A phenylalanine on an edge strand of the target, a lytic transglycosylase domain-containing protein from a Gammaproteobacteria bacterium, offers a binder both a backbone to pair with and a ring to lean against.

The target sequence: MIRFFPLVLIFFFSQSFAEVPAYYQQVSVRQQVPATILYAIALQESRPPNGLIEGIDKPWPWTLNCEGNGYFFASRQAAFNVASHFITSGESCDIGLMQISWFWHKHRFNSLNDAFDPVTNIRAGSDYLKELYEKSGSWEYAVGAYHSPSDPVKASSYREKVRTHFTRLMGVAF

The starting minibinder, 82 residues long: MKPPFPPDDDDDVLSVVESEDGGKKRIEVWLREGDKYYKFEAEAPDSKKLIRIILELKKARRSGELDEEKVKEIIKKVLSEP

Computed backbone of the complex, before any changes:
Amino acid sequence: MIRFFPLVLIFFFSQSFAEVPAYYQQVSVRQQVPATILYAIALQESRPPNGLIEGIDKPWPWTLNCEGNGYFFASRQAAFNVASHFITSGESCDIGLMQISWFWHKHRFNSLNDAFDPVTNIRAGSDYLKELYEKSGSWEYAVGAYHSPSDPVKASSYREKVRTHFTRLMGVAF
Amino acid sequence: MKPPFPPDDDDDVLSVVESEDGGKKRIEVWLREGDKYYKFEAEAPDSKKLIRIILELKKARRSGELDEEKVKEIIKKVLSEP
């Protein structure tokens, strides 16, 4: 099987590269993780549904999910305050653009507030995705395992959702 | 209007959305019960009351008491306090 990303990136050279925001491209260059994959994951993880903020259909940095409840804040400070309260009370929370689990990945950050920083958050997700890629040599595996490393059904479902975002990004330039 | 939950995210039962329009902060509270979604809107006058509403909703969910009436009760209670 030809690896999906290399061939598609070549064919998309003249299209929509500007649609992937600079934060993701900055991290991609440093860590050699495909920027479109990072952005597709962020779209799946933190895009506010239904135009939550004036019809915005992009990943939102002030996004929090704790114990199955989703929160979208107008400010970093509000997101940090609520996350701090829930984490201090012992809850498991996923943080920011890439929905980084604080419980499993807090060692990637200097502080909880730092985990909300857009570039720092994307870097943490990219580092984890790269670790998963290095275990298998497969970005398709890495994307599924990013969400569900031990549940193949959930990993496959998540991978297909991310693939939909990825395909739309490359096809929508059109 | 589409709900603020991903279609196949079974983990999200409660979503709280803060927005600002015309200099006023507003909240939308979305509750998912199976295939049904409920939306509640209110003006949120300051960050302290917003955080209190969120904490009360979360507490009610943890105790198994979160439903449409409880959401209304919590919002009314907190917004009516000095």

All structures and effects on binding described here come from a structure prediction model, not from experiments.

That phenylalanine is Phe72. The binder lays its first strand alongside it, with Leu14, Val16 and Glu18 forming backbone hydrogen bonds to target Gly70 and Phe72, while binder Val17 touches target Leu52 and Phe72. From the binder's first helix, Ile54 and Leu55 cover a target patch of Tyr71, Val82, His85 and Phe86. Further along, binder Lys58 and Arg62 form salt bridges with target Glu91.

The first candidate, K2N+R61H, leaves predicted affinity about the same. Binder Arg61 lies against target Asn69 and hydrogen bonds to it, whereas the shorter histidine holds no steady contact. Binder position 2 only grazes target Asn50 either way. The arginine's hydrogen bond appears dispensable, and the starting design remains the running best.

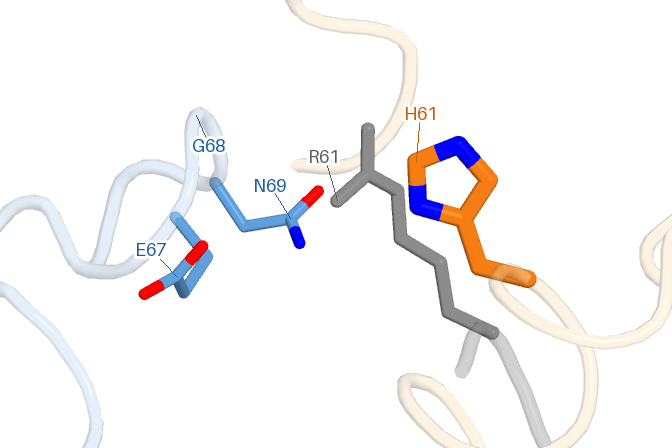
R61H near target Glu67, Gly68 and Asn69, with the old side chain gray, the new one orange and target residues blue. The close-ups each come from a single predicted structure, whose polar contacts are dashed; the description keeps to bonds found in a majority of the models.

With D11L+K58L, the modelled interaction gets weaker. Binder Asp11 scarcely reaches target Gly68, but Lys58 rests on target Phe86 and pairs with Glu91. Leucine cannot form that salt bridge, a plausible cause, although the candidate cannot be placed reliably and the replacements are not separated.

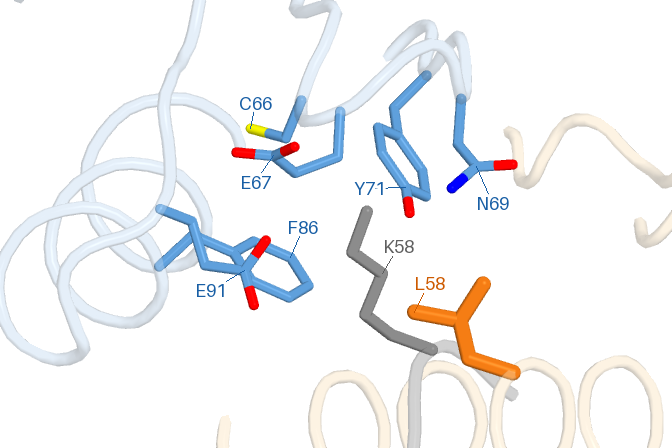
K58L among target Asn69, Tyr71, Phe86 and Glu91.

D12A makes no appreciable difference to predicted affinity and is not kept. The binder shifts, but this loop residue just brushes target Gly68 as either aspartate or alanine, so the carboxylate seems to contribute little at this stage.

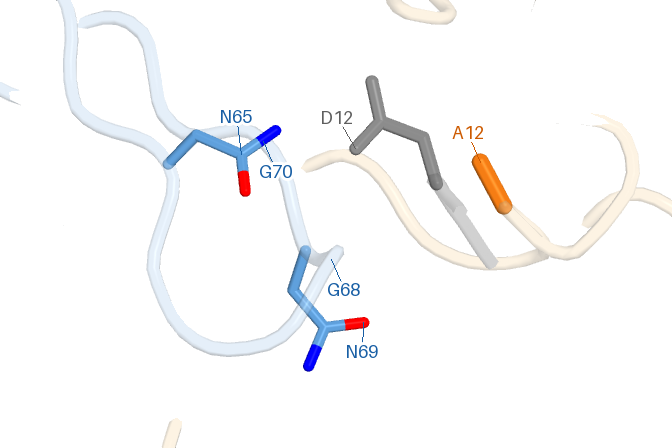
D12A beside target Asn65, Gly68, Asn69 and Gly70.

V13R+E18R is predicted to destabilize the complex. Binder Val13 is marginal, near target Gly68, while Glu18 bonds to the backbone of target Phe72 and Ala74. Arginine may disturb that end of the strand pairing, but there is no trustworthy arrangement to inspect.

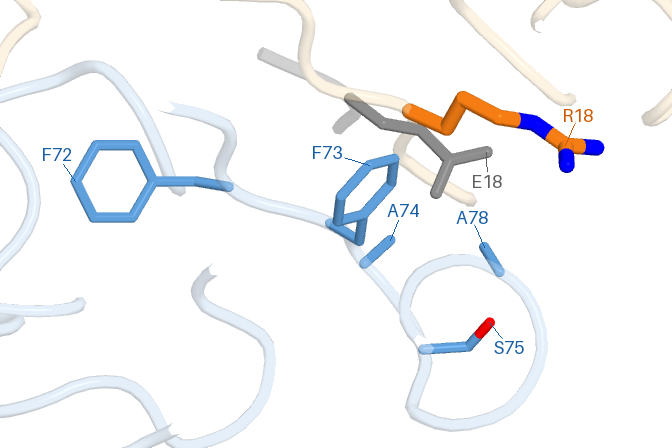
E18R next to target Phe72, Phe73 and Ala74.

For P4S+E18M, predicted affinity is lower, and the binder's placement is again uncertain. The replacements remove binder Pro4, which sits against target Pro49, and make position 18 nonpolar. Both candidates lacking binder Glu18 suffer, which suggests that it matters, though each carries another replacement.

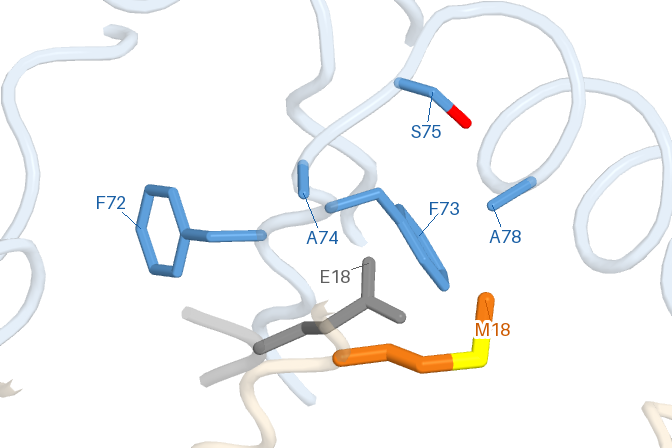
E18M with target Phe72, Ala74, Ser75 and Ala78.

W30F+R61W makes the modelled interaction much stronger and becomes the running best. On the binder's second strand, Trp30 has no lasting target contact, whereas Phe30 reaches target Leu52. Binder Trp61 gives up the arginine's hydrogen bond but still lies against target Asn69. The binder resettles, and its Lys58 gains a hydrogen bond to target Asn69 and packing against Asn69 and Glu91. The new hydrophobic contact, the broad indole and the better seated lysine could all contribute, so neither replacement can take sole credit.

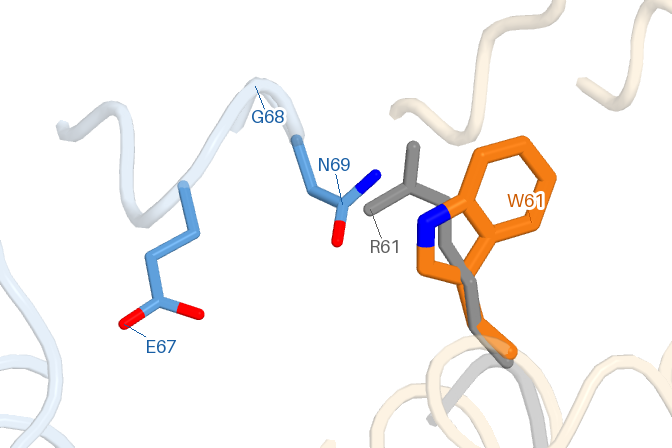
R61W beside target Glu67, Gly68 and Asn69.

Predicted affinity is essentially unchanged by K77R, so the running best stands. Although the binder moves, neither lysine nor arginine at this site on its second helix engages the target steadily.

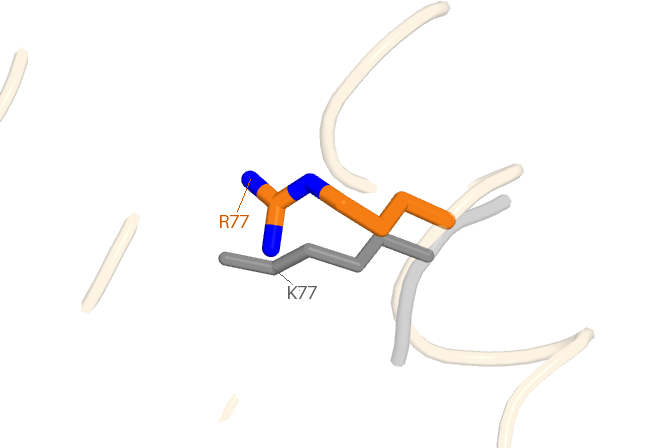
K77R, with no target residue close enough to draw.

S15V+V17L weakens the modelled interaction. Binder Val15 meets target Phe72, where serine only skimmed Gly70, and binder Leu17 adds target Ile53 to the valine's contacts. However, the binder shifts, losing the packing of its Ile54 on target Val82 and its Lys58 on target Glu91. Extra bulk on the strand may compromise the fit of the helix.

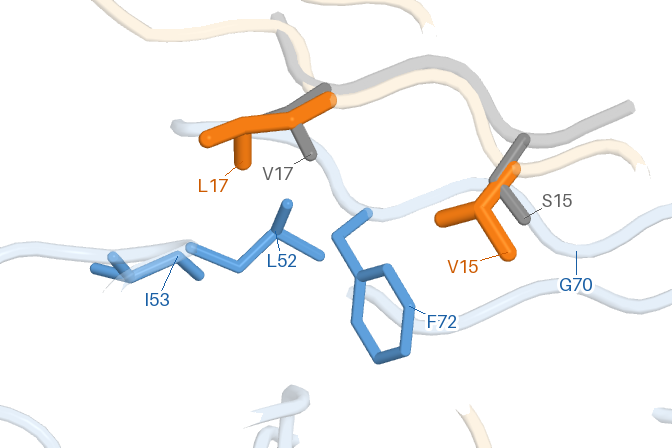
V17L and S15V with target Leu52, Ile53, Gly70 and Phe72.

L55F is predicted to stabilize the complex and is carried forward. Binder Leu55 touches target His85 and Phe86, and the phenylalanine extends to Val82 as well, which binder Ile54 relinquishes. A larger ring plausibly suits this partly aromatic face of the target helix. Elsewhere, binder Asp12 gains a hydrogen bond to target Asn65, and binder Glu28 and Trp61 reach target Leu52 and Glu67, respectively.

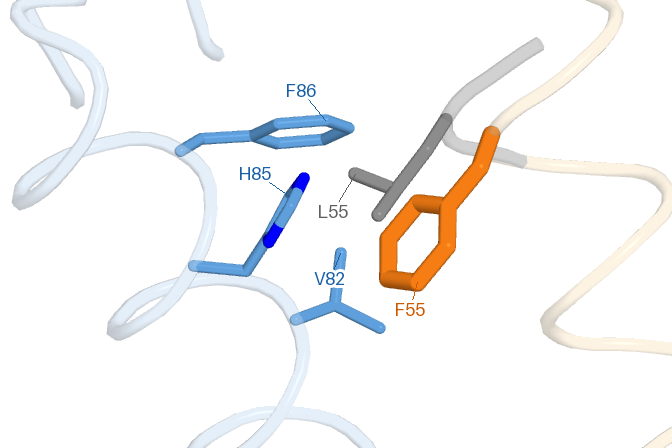
L55F against target Val82, His85 and Phe86.

With D10P+E28F, predicted affinity is far lower. Binder Asp10 forms a salt bridge with target Lys161 and binder Glu28 rests on target Leu52, and neither new residue keeps a steady contact. The binder also shifts, gaining some packing but breaking the bond from its Asp12 to target Asn65. Lost charge, a stiffened loop or the bulky ring could each be responsible.

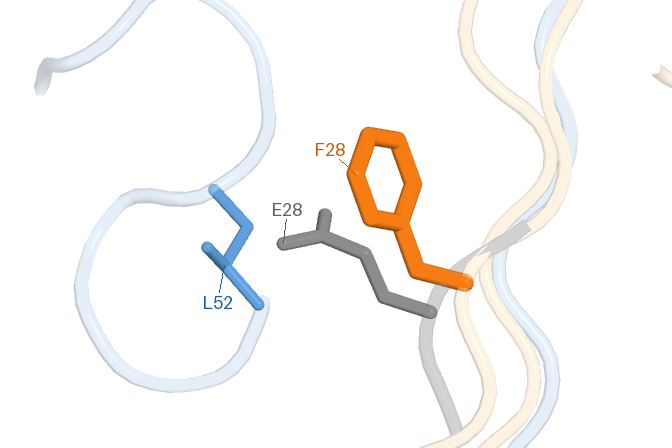
E28F near target Leu52.

The modelled interaction gets much weaker with F30L+F55N. Binder Leu30 retains target Leu52 and adds Pro49, but binder Asn55 trades the ring's coverage of target Val82, His85 and Phe86 for a hydrogen bond to His85. That looks a poor exchange on a largely hydrophobic patch and is the likelier cause, although the shifted binder also loses hydrogen bonds to target Asn65 and Cys66.

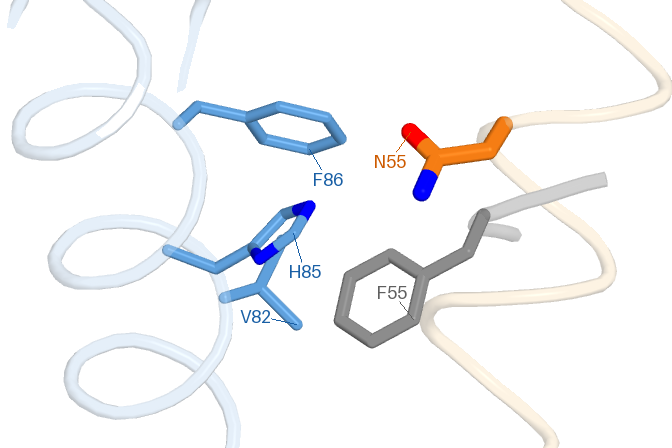
F55N facing target Val82, His85 and Phe86.

K58R is predicted to destabilize the complex severely. Binder Lys58 hydrogen bonds to target Asn69 and the backbone of Cys66 while pairing with Glu91. Arginine keeps the Asn69 bond and the salt bridge but loses the Cys66 bond and the packing on Glu91, and binder Trp61 comes off target Glu67. Charge is conserved, so shape probably matters: a compact ammonium group seems to fit where a flat, wide guanidinium forces a rearrangement.

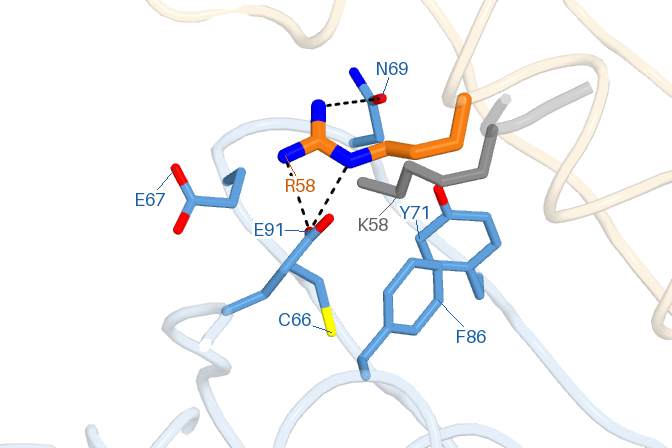
K58R among target Cys66, Glu67, Asn69, Phe86 and Glu91.

Predicted affinity is higher for D21E+L50F, the new running best. Binder Leu50 makes no consistent contact, while Phe50 reaches target Phe73, adding aromatic packing from the helix. Binder Asp21 sits near the like charge of target Glu54, and Glu21 has no steady target contact, which may ease repulsion. Either replacement could explain the gain. As the binder adjusts, its Phe30 moves from target Leu52 to Pro49.

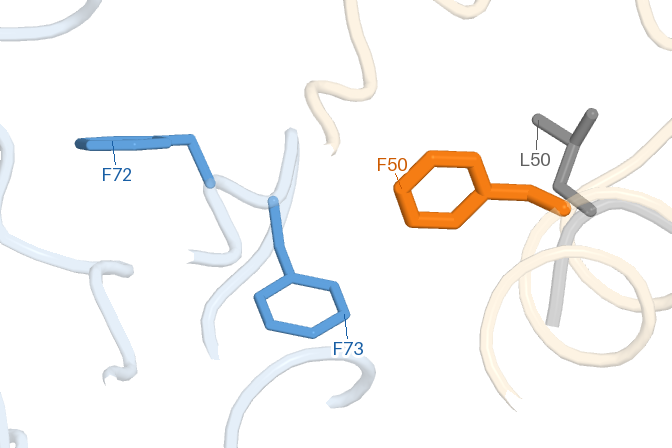
L50F beside target Phe72 and Phe73.

L14I+V17I gives a weaker modelled interaction. Binder Ile14 preserves the contacts with target Asn69 and Gly70, even adding a backbone hydrogen bond to Asn69, and binder Ile17 touches target Pro49, Leu52 and Phe72 just as valine does. The contacts do not explain the loss.

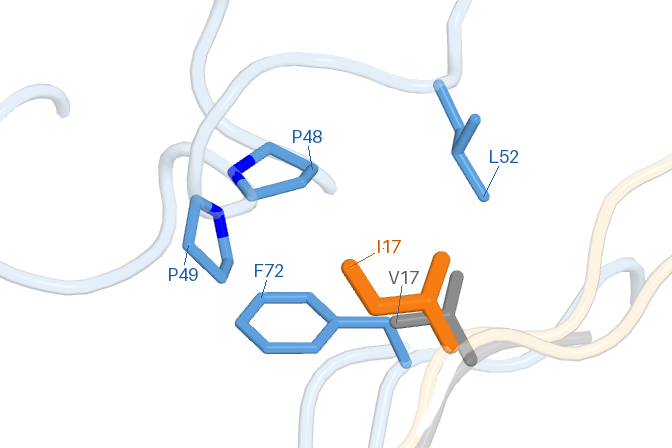
V17I with target Pro48, Pro49, Leu52 and Phe72.

V17I+I51E lowers predicted affinity. Binder Ile51 rests against target Val82, whereas glutamate only grazes Asn81 and Val82. Binder Ile17 swaps target Leu52 for Ile53, and binder Phe30 leaves target Pro49, although binder Ile54 and Phe55 regain target Val82. A charge beside the hydrophobic patch may be costly, but V17I could share the blame.

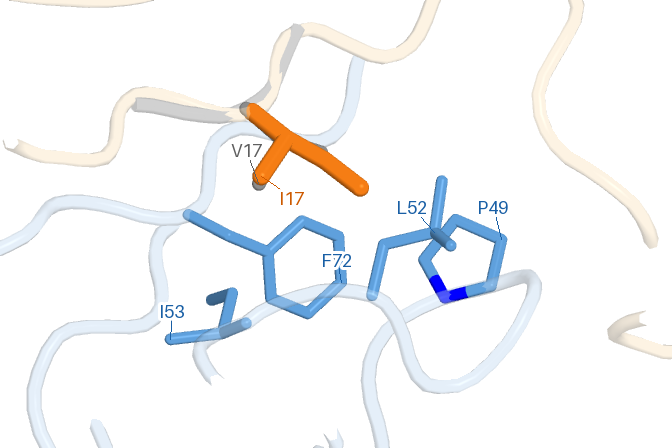
V17I with target Pro49, Leu52, Ile53 and Phe72.

The best design overall carries D21E+W30F+L50F+L55F+R61W. Its interface is modelled with confidence, and its predicted affinity is far higher than that of the starting design.

Its sequence: MKPPFPPDDDDDVLSVVESEEGGKKRIEVFLREGDKYYKFEAEAPDSKKFIRIIFELKKAWRSGELDEEKVKEIIKKVLSEP

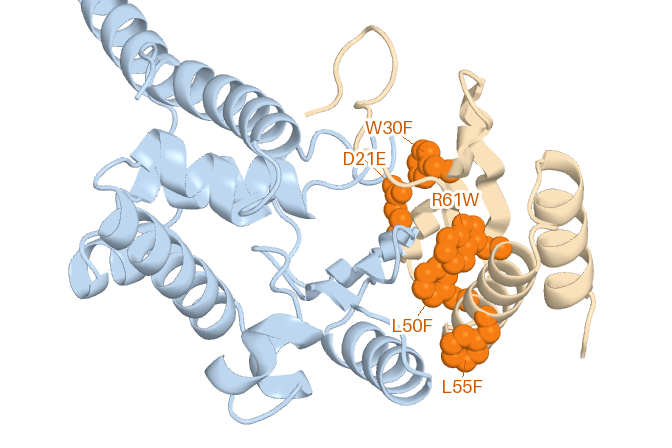
The final complex, with the target pale blue, the binder pale orange and the side chains that differ from the start as orange spheres.

The predictions favor a binder that pairs a strand with target Gly70 and Phe72, using Leu14, Val16 and Glu18, with a compact valine at 17. On the binder's helix they favor phenylalanines at 50 and 55 and isoleucines at 51 and 54, covering target Tyr71, Phe73, Val82, His85 and Phe86. Binder position 58 is best left as lysine, which links target Cys66, Asn69 and Glu91, with binder Arg62 sharing that glutamate. Binder Phe30 and Trp61 are favored as a pair, and an acidic binder loop completes the interface, with Asp8 and Asp10 facing target Lys161 and Asp12 bonding to target Asn65.

The clearest thing to avoid in the binder is arginine at 58. With less certainty, because the replacements come in pairs, the predictions also disfavor leucine at 58, polar residues at 51 or 55, larger side chains at 17, and giving up Asp10, Glu18 or Glu28.